Client: The target is a HEAT repeat domain-containing protein from candidate division NC10: MGDSEQKRTAEEIRMRLEGLRGQDLTDAQVEAEVRDLLASGQAALPILLAQFREEDETLLAVATQALKAWEEPRPVEPLLDLLRDSEVGDLSKALILNILERYGLDVDDPELLGLGIDLEEYGVDADGNGNGKGSPG
The starting antibody Fv is: VH: EVQLQQSGAELVKPGASVKLSCTASGFSSLFNEIHWVKQRPEQGLEWIGRIDLDDGYTKYDPKFQGKATITADTSSNTAYLQLSSLTSEDTAVYYCARDFLPSYWGQGTTLTVSS VL: DIVLTQSQKFMSTSVGDRVSVTCKASQNVGNILAWYQQKPGQSPKALIYSASKRHSGVPDRFTGSGSGTDFTLTISNVQSEDLAEYFCQQDLLSPYTFGGGTKLEIK

In silico complex, binder last:
């Protein structure tokens, strides 16, 4: 029997999303894109996570709604890694907090969030100057 | 253009309950959420909680748990704020807002709790 | 809870002046800070989000700056219609919180 369900490759998913960049999507269009991404399974996950480093609002909206609805296994550790990364923008981190909240996780520690603040400004270094508050370990 | 229309002013007695409404119209937004905010002259603006319109998930400031209940009818983009066991401390203007990044605000609903 | 402090409750200025309203957060909120304008008898109106991005339709004389814990709303070339109360708000961490407000009076 022919496989009537079609699984998109990661490259096809990436190209589809790139085609949406910057567009004003209706609620129905976002819902349809989310449904297709969820149906694509694990191949979609790296592509969705990558959107949080680029902050196109259209792609962020689609990726956020897809990840809120993500079933097992939920990408908790990759999302926490994005929160810890100071190169990830604060809008993306706010969206990730919203997703993690749906997973039952409340993240409320600014240091865990890795907000776009240079660690040297917090005084965490090995030089012994201006004693850091702190190594966590 | 995004617009939020709130229900009209209420005058109620202590001990009663009230249900306020907020209907959003316009485009899909980044978070797709309705927030409720209380304003009293001496206390400023206080966030009560939010409801996510895509799945009905709610989050509250712990100070308002037990006092406030937020619900929605997603087919009409309408959120509701129910306040129970009303006291004079509940006399305020109540605003709904759609999202916070960026946000759009309703016109407010005045609630007066008076014997 | 993150406390937002607006140390000046009142400011008085004249048309054409430049004023700055400050907001200090009790902990790092990155750039997830908004500014609102509330004119007498009206609902709050969003001016600035993400610390420095103007909301649609907001005049360019309104400028937001800062990150982390120290934020400023600057109004250049103040106009008579800028008579309002100005609030900061963080929406990074629940419960979301507002500053106590700064009332701007126009002489």
């Amino acid at each position: 029997m022919g496989d009537s369900e079609q699984k998109r490759t990661a490259e096809e998913i990436r190209m589809r999303l790139e085609g949406l960049r910057g567009q004003d999507l209706t609620d129905a269009q976002v819902e349809a894109e989310v449904r297709d991404l969820l149906a694509s399974g694990q191949a979609a996950l790296p592509i969705l996570l990558a959107q949080f480093r680029e902050e196109d609002e259209t792609l962020l909206a689609v990726a956020t709604q897809a990840l809120k609805a993500w079933e097992e296994p939920r990408p908790v550790e990759p999302l926490l890694d994005l929160l810890r990364d100071s190169e990830v923008g604060d809008l993306s981190k706010a969206l990730i907090l919203n997703i993690l909240e749906r997973y039952g996780l409340d993240v409320d520690d600014p240091e865990l969030l890795g907000l776009g603040i240079d660690l040297e400004e917090y005084g965490v270094d090995a030089d012994g100057n201006g004693n850091g508050k702190g190594s966590p370990g | 253009e995004v617009q939020l229309q709130q229900s009209g002013a209420e005058l109620v007695k202590p001990g009663a309950s009230v249900k306020l409404s907020c209907t959003a119209s316009g485009f899909s937004s980044l978070f797709n959420e309705i927030h409720w905010v209380k304003q009293r002259p001496e206390q400023g603006l206080e966030w009560i909680g939010r409801i996510d319109l895509d799945d009905g998930y709610t989050k509250y400031d712990p100070k308002f748990q037990g006092k406030a209940t937020i619900t929605a009818d997603t087919s009409s983009n309408t959120a509701y704020l129910q306040l129970s066991s009303l006291t004079s401390e509940d006399t305020a203007v109540y605003y709904c807002a759609r999202d916070f990044l960026p946000s759009y605000w309703g016109q407010g609903t005045t609630l007066t709790v008076s014997s | 809870d993150i406390v937002l402090t607006q140390s000046q409750k009142f400011m008085s200025t004249s048309v054409g002046d430049r004023v700055s309203v400050t907001c200090k957060a009790s902990q790092n909120v990155g750039n997830i800070l908004a500014w609102y304008q509330q004119k007498p008898g009206q609902s709050p109106k969003a001016l600035i989000y993400s610390a420095s991005k103007r909301h649609s339709g907001v005049p360019d004389r309104f400028t937001g700056s800062g990150s982390g814990t120290d934020f400023t709303l600057t109004i250049s070339n103040v106009q008579s219609e800028d008579l309002a109360e100005y609030f900061c708000q963080q929406d990074l961490l629940s419960p979301y919180t507002f500053g106590g407000g700064t009332k701007l009076e126009i002489k």
Where do they meet?

Consultant: Mostly on the target's helices. Numbering sequentially along each chain, the antibody's heavy chain (HC) covers a hydrophobic patch around target L60, L91 and L95, with charged K68, E101 and R102 nearby. Its light chain (LC) reaches target D90, L97 and loop residues D108 and L115. Every structure and outcome here is a computer prediction, with no assay behind it.

Client: The first round swaps HC N to H at position 32, Y to R at position 57 and K to R at position 59. Does that strengthen, weaken or preserve binding?

Consultant: Weakens it greatly, by this estimate. In CDR-H2, HC Y57 lies against target E101 and R102. In a different pose, the arginine pairs with target E72 instead, close to the like-charged R74. HC R59 keeps the salt bridge to target E101 but loses D106. Neither residue at HC 32 makes steady contact.

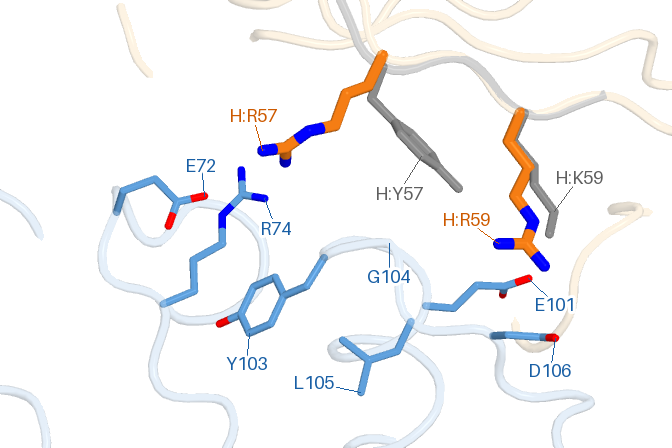
HC K59R and Y57R near target E72, R74, E101 and D106, with the old binder laid onto the new pose, old side chains gray, new ones orange and target residues blue. The close-ups each come from a single predicted structure, whose polar contacts are dashed; the text goes by what most predictions agree on, which may be fewer bonds.

Client: Is complex formation favoured by HC Y to F at position 57, with LC N to T at position 31 and I to M at position 32?

Consultant: Neither favoured nor disfavoured; the prediction hardly moves. HC F57 still rests on target E101 and R102, suggesting the hydroxyl is dispensable. Both CDR-L1 replacements only graze target D90, losing the packing and a backbone hydrogen bond. The start remains the parent sequence, the best design so far.

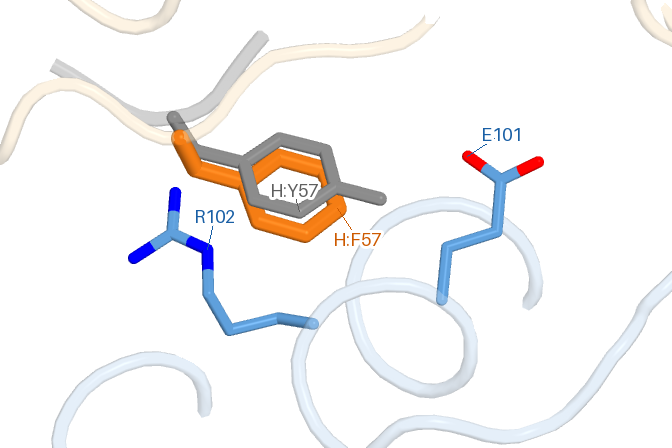
HC Y57F beside target E101 and R102.

Client: Estimate the effect of HC D to E at position 52, with LC Y to F at position 49 and L to F at position 92.

Consultant: Likely impairs binding. The longer HC E52 still bridges target K68 and R102, and framework position LC 49 makes no steady contact either way. LC 92 moves from target L97 to L113, and HC K59 loses target D106. These changes do not single out a cause.

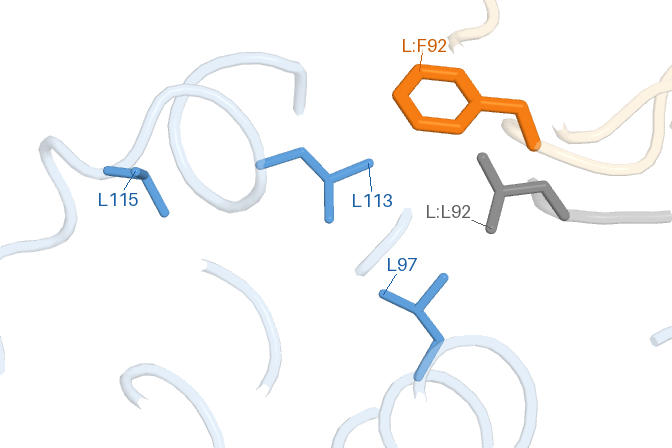
LC L92F near target L97, L113 and L115.

Client: What is your estimate for HC Y to R at position 57, with LC N to R at position 28 and L to R at position 93?

Consultant: Weaker binding, by this estimate, in a different pose. LC R93 gains a salt bridge to target D108, and LC 28 leaves target L115 for E121. HC R57 loses the ring's packing and only brushes target R102, perhaps because both are positive.

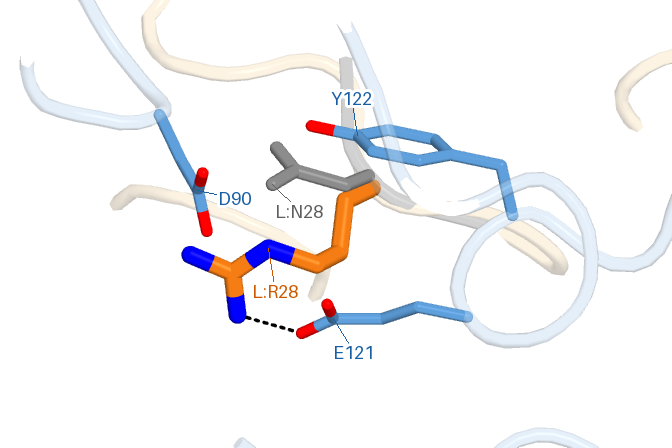
LC N28R near target D90, E121 and Y122, with the old binder laid onto the new pose.

Client: Is the complex favoured by HC L to E at position 30, F to L at position 31 and D to T at position 52?

Consultant: Strongly disfavoured in the prediction, with no reliable pose. In the parent sequence, CDR-H1 residues L30 and F31 occupy the hydrophobic patch, where a charge is probably costly. Threonine also cannot reproduce HC D52's salt bridges.

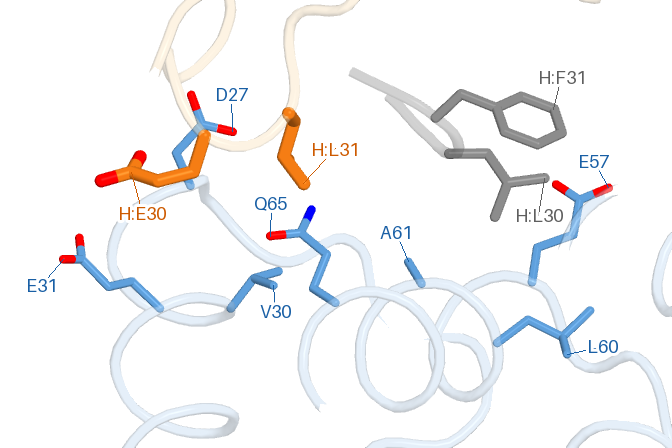
HC F31L and L30E near target E57, L60 and A61, with the variant laid onto the earlier pose.

Client: Estimate the effect of HC D to G at position 52 and D to F at position 55, with LC N to D at position 28.

Consultant: Likely impairs binding, and the pose changes. HC G52 loses the salt bridges to target K68 and R102, while HC F55 trades its bridge to R102 for packing. LC D28 barely reaches target L115 and I117. Those basic target residues plausibly prefer acidic partners.

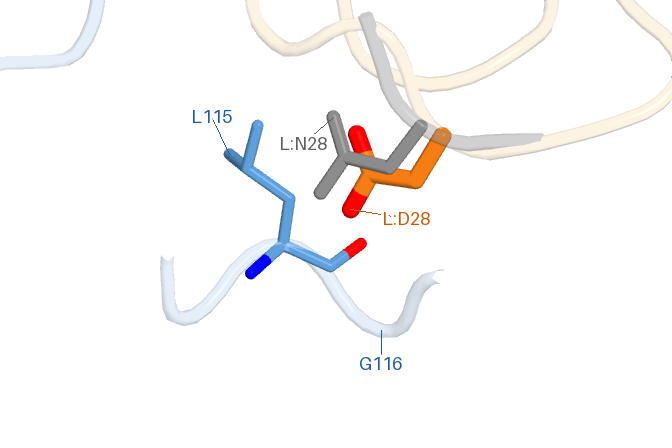
LC N28D near target L115 and G116, with the old binder laid onto the new pose.

Client: Do LC I to F at position 32, L to Y at position 93 and S to T at position 94 strengthen, weaken or preserve binding?

Consultant: They strengthen it, by this estimate. In CDR-L3, Y93 keeps target D108 and adds P110, whose ring suits an aromatic neighbour. LC T94 forms backbone and side-chain hydrogen bonds to target D108, where serine had no steady contact. HC K59 switches from target D106 to D108, while LC F32 only skims target D90 and K93. The closer grip on D108 may explain the gain. All three swaps enter the parent sequence.

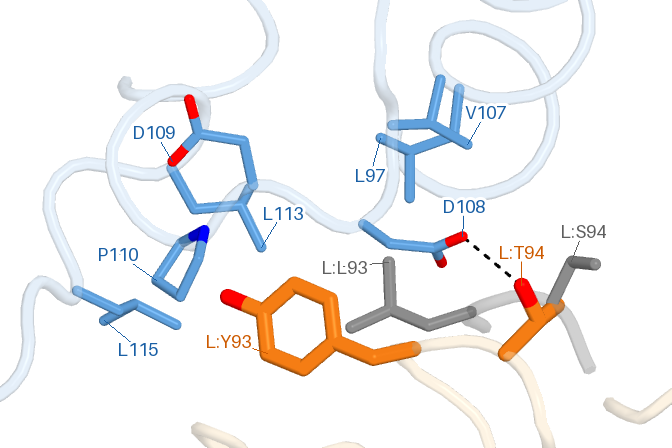
LC L93Y and S94T near target D108 and P110.

Client: Is the complex favoured by HC S to E at position 29 and L to H at position 30, with LC Y to L at position 93?

Consultant: Disfavoured, as modelled. HC E29 hydrogen-bonds to the backbone of target D27 but sits near its negative charge. HC H30 keeps only target A61, losing E57 and the leucines. LC L93 leaves target D108 and P110 for V107, L112 and L113, and the network around D108 thins.

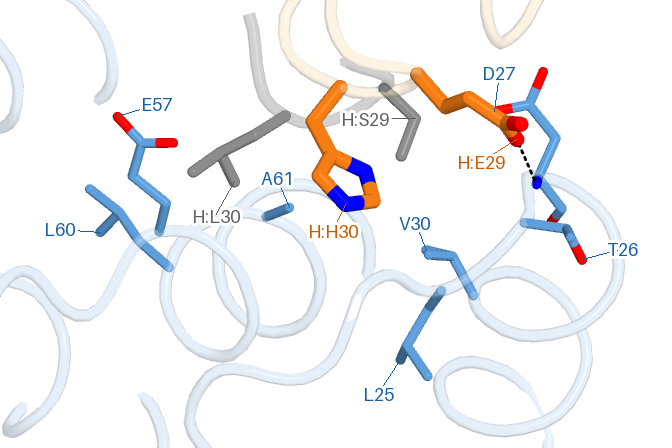
HC L30H and S29E near target D27, L60 and A61.

Client: Estimate the effect of HC Y to Q at position 57, with LC Y to L at position 93 and T to G at position 94.

Consultant: Likely impairs binding severely. No dependable pose emerges, so I can only infer why: the swaps remove the rings lying on target R102 and P110, and the hydroxyl that binds D108.

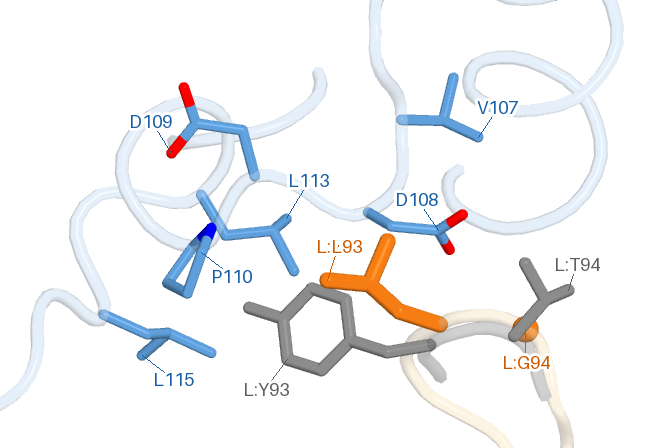
LC Y93L and T94G near target D108 and P110, with the variant laid onto the earlier pose.

Client: What is your estimate for HC F to W at position 31 and Y to H at position 57, with LC T to G at position 94?

Consultant: Much weaker binding, by this estimate, with the pose unresolved. HC F31 fits against target L91, A94 and L95, where tryptophan may be too bulky. Histidine offers target E101 and R102 a smaller, more polar ring, and glycine again removes a hydroxyl beside D108.

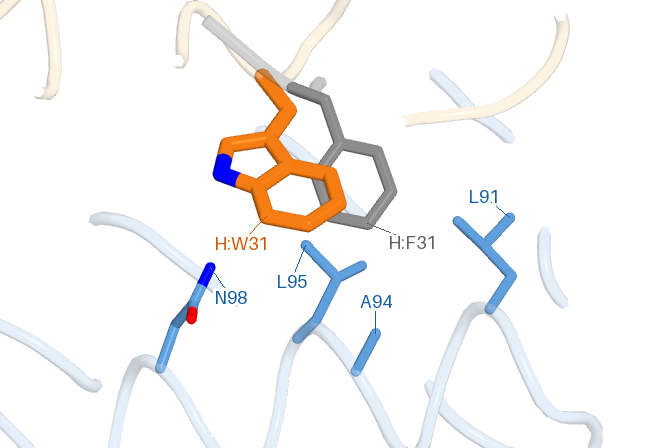
HC F31W near target L91, A94 and L95, with the variant laid onto the earlier pose.

Client: Is the complex favoured by HC Y to K at position 57, with LC G to H at position 30 and L to F at position 92?

Consultant: Heavily disfavoured in the prediction, without a trustworthy pose. Lysine would put a positive charge beside target R102. LC G30 grazes target L115 and LC L92 now rests on target L113, so larger residues might crowd that area.

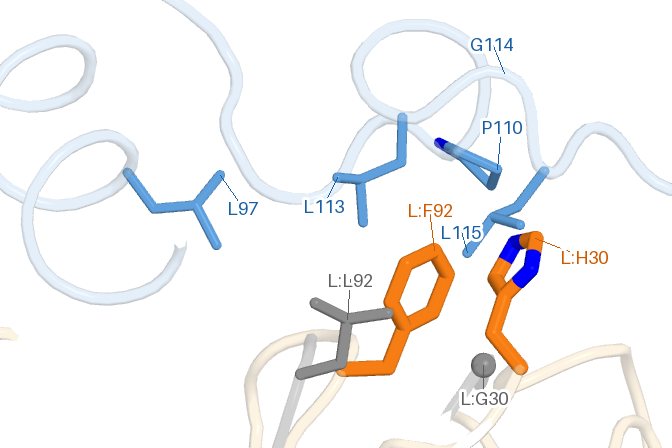
LC L92F and G30H near target L113 and L115, with the variant laid onto the earlier pose.

Client: Estimate the effect of HC S to K at position 29 and Y to F at position 57, with LC N to T at position 31.

Consultant: Likely improves binding. LC T31 hydrogen-bonds to target D90, which the asparagine now barely reaches, and LC S50 closes on D90 too. HC F57 keeps the ring's packing. HC K29 lightly touches target L25 and V30 as well as A61. Two of these swaps appear in the neutral second round, but the background differs, so lysine cannot take sole credit. All three join the parent sequence.

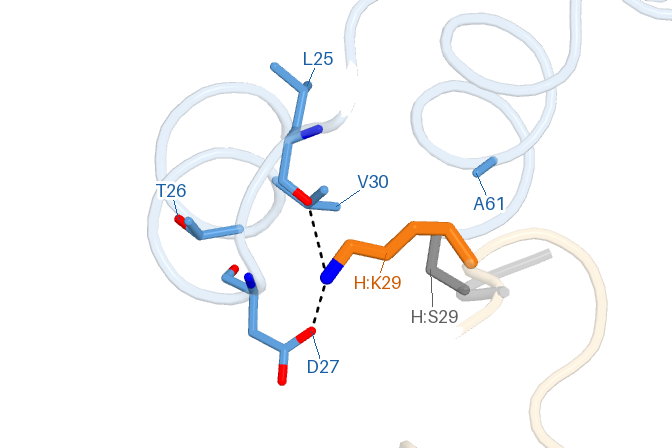
HC S29K near target L25, V30 and A61.

Client: Do HC F to M at position 31, E to N at position 33 and K to Y at position 59 strengthen, weaken or preserve binding?

Consultant: They weaken it sharply, by this estimate. HC M31 loses target L91, though HC N33 keeps the hydrogen bond to target N98. HC Y59 touches target E101 and hydrogen-bonds to R102, but gives up salt bridges to E101 and D108. LC T31 also releases target D90. The new contacts apparently fail to compensate.

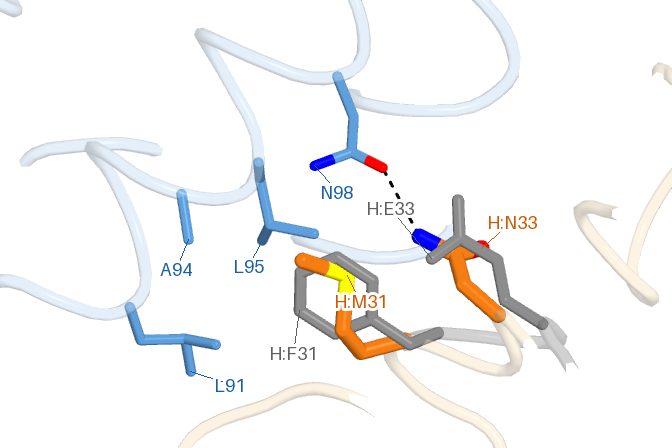
HC F31M and E33N near target L91, L95 and N98.

Client: Is the complex favoured by HC L to G at position 30, F to Y at position 31 and R to K at position 50?

Consultant: Strongly disfavoured, as modelled. HC K50 keeps the salt bridge to target E101. Glycine has no side chain to fill the leucine patch, and HC Y31 holds only target L95, losing L91 and A94. Lost hydrophobic packing is the likeliest explanation.

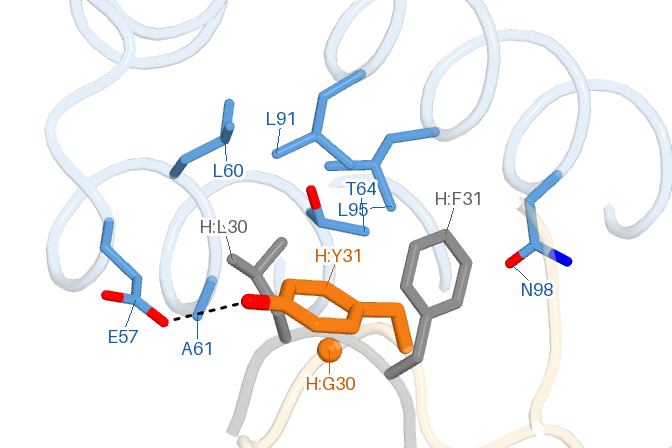
HC L30G and F31Y near target L60, L91 and L95.

Client: Estimate the effect of HC F to Y at position 57, with LC L to Y at position 92 and Y to L at position 93.

Consultant: Likely impairs binding greatly. Both new tyrosines keep their predecessors' partners, but LC L93 loses target P110. As the pose shifts, LC T31, F32 and S50 all lose contacts with target D90, which may matter more than the local changes.

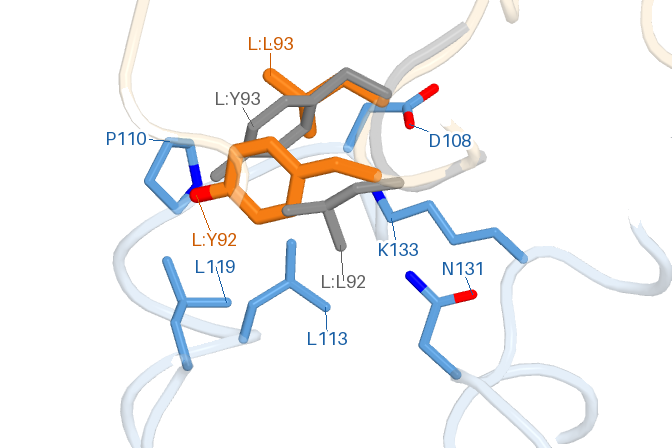
LC L92Y and Y93L near target D108, P110 and L113, with the old binder laid onto the new pose.

Client: What is your estimate for HC F to Y at position 27 and L to D at position 30, with LC F to Y at position 32?

Consultant: Far weaker binding, by this estimate, with no convincing pose. Aspartate would sit among target leucines and beside the like-charged E57. The tyrosines add hydroxyls to rings near target D27 and D90, with unknown effect.

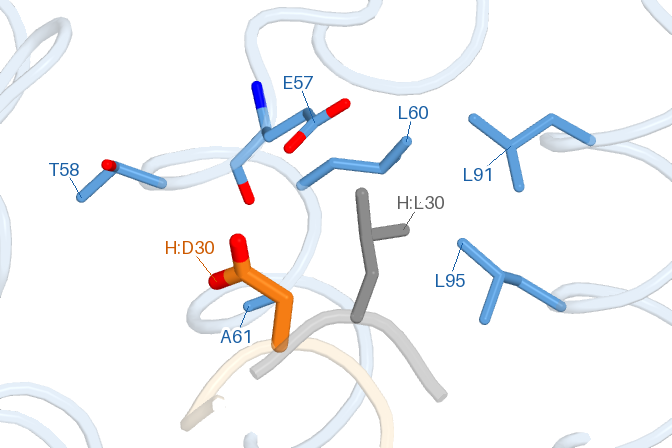
HC L30D near target E57, L60, L91 and L95, with the variant laid onto the earlier pose.

Client: Is the complex favoured by HC F to Y at position 31, D to N at position 52 and F to S at position 57?

Consultant: Strongly disfavoured in the prediction, and the pose is uncertain. The swaps add a hydroxyl at the hydrophobic patch, neutralise a partner of target K68 and R102, and remove the ring over E101 and R102. Any could contribute.

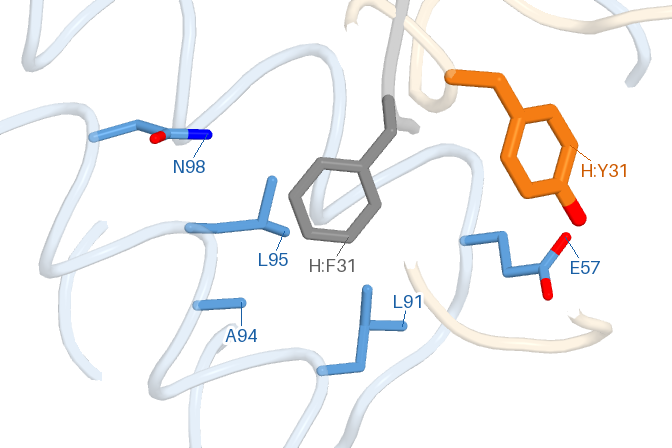
HC F31Y near target L91, A94 and L95.

Client: Which design is best overall?

Consultant: The one from round twelve, with HC K29 and F57 and LC T31, F32, Y93 and T94. It has a confidently modelled interface and is predicted to bind far better than the start: VH: EVQLQQSGAELVKPGASVKLSCTASGFSKLFNEIHWVKQRPEQGLEWIGRIDLDDGFTKYDPKFQGKATITADTSSNTAYLQLSSLTSEDTAVYYCARDFLPSYWGQGTTLTVSS VL: DIVLTQSQKFMSTSVGDRVSVTCKASQNVGTFLAWYQQKPGQSPKALIYSASKRHSGVPDRFTGSGSGTDFTLTISNVQSEDLAEYFCQQDLYTPYTFGGGTKLEIK

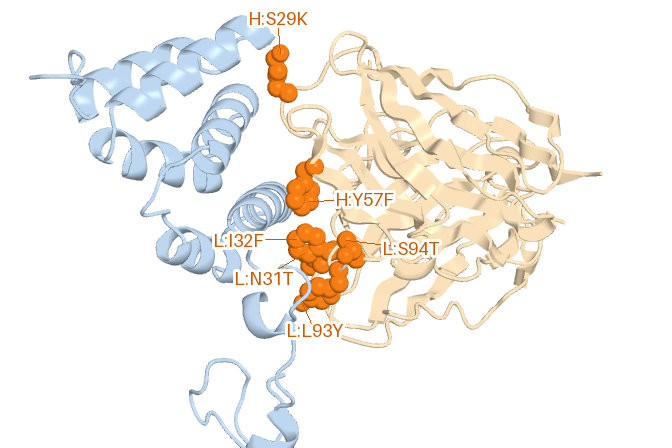
The final complex, with the target pale blue, the binder pale orange and side chains that differ from the start as orange spheres.

Client: What does this target want from a binder?

Consultant: The predictions favour hydrophobic HC L30 and F31 on the target's leucine patch, and phenylalanine or tyrosine at HC 57 over target E101 and R102. They favour complementary charges: HC D52 and D55 facing target K68 and R102, and HC R50 and K59 facing target E101, with K59 also reaching D108. On the LC, they favour T31, F32 and S50 around target D90, L92 on target L113, and Y93 and T94 holding target P110 and D108.

Since swaps come in groups, individual preferences remain inferences. The predictions argue against polar residues or glycine at HC 30, replacing HC F31 or D52, charged or polar substitutes for the ring at HC 57, bulky rings at LC 92, and giving up LC Y93 or T94.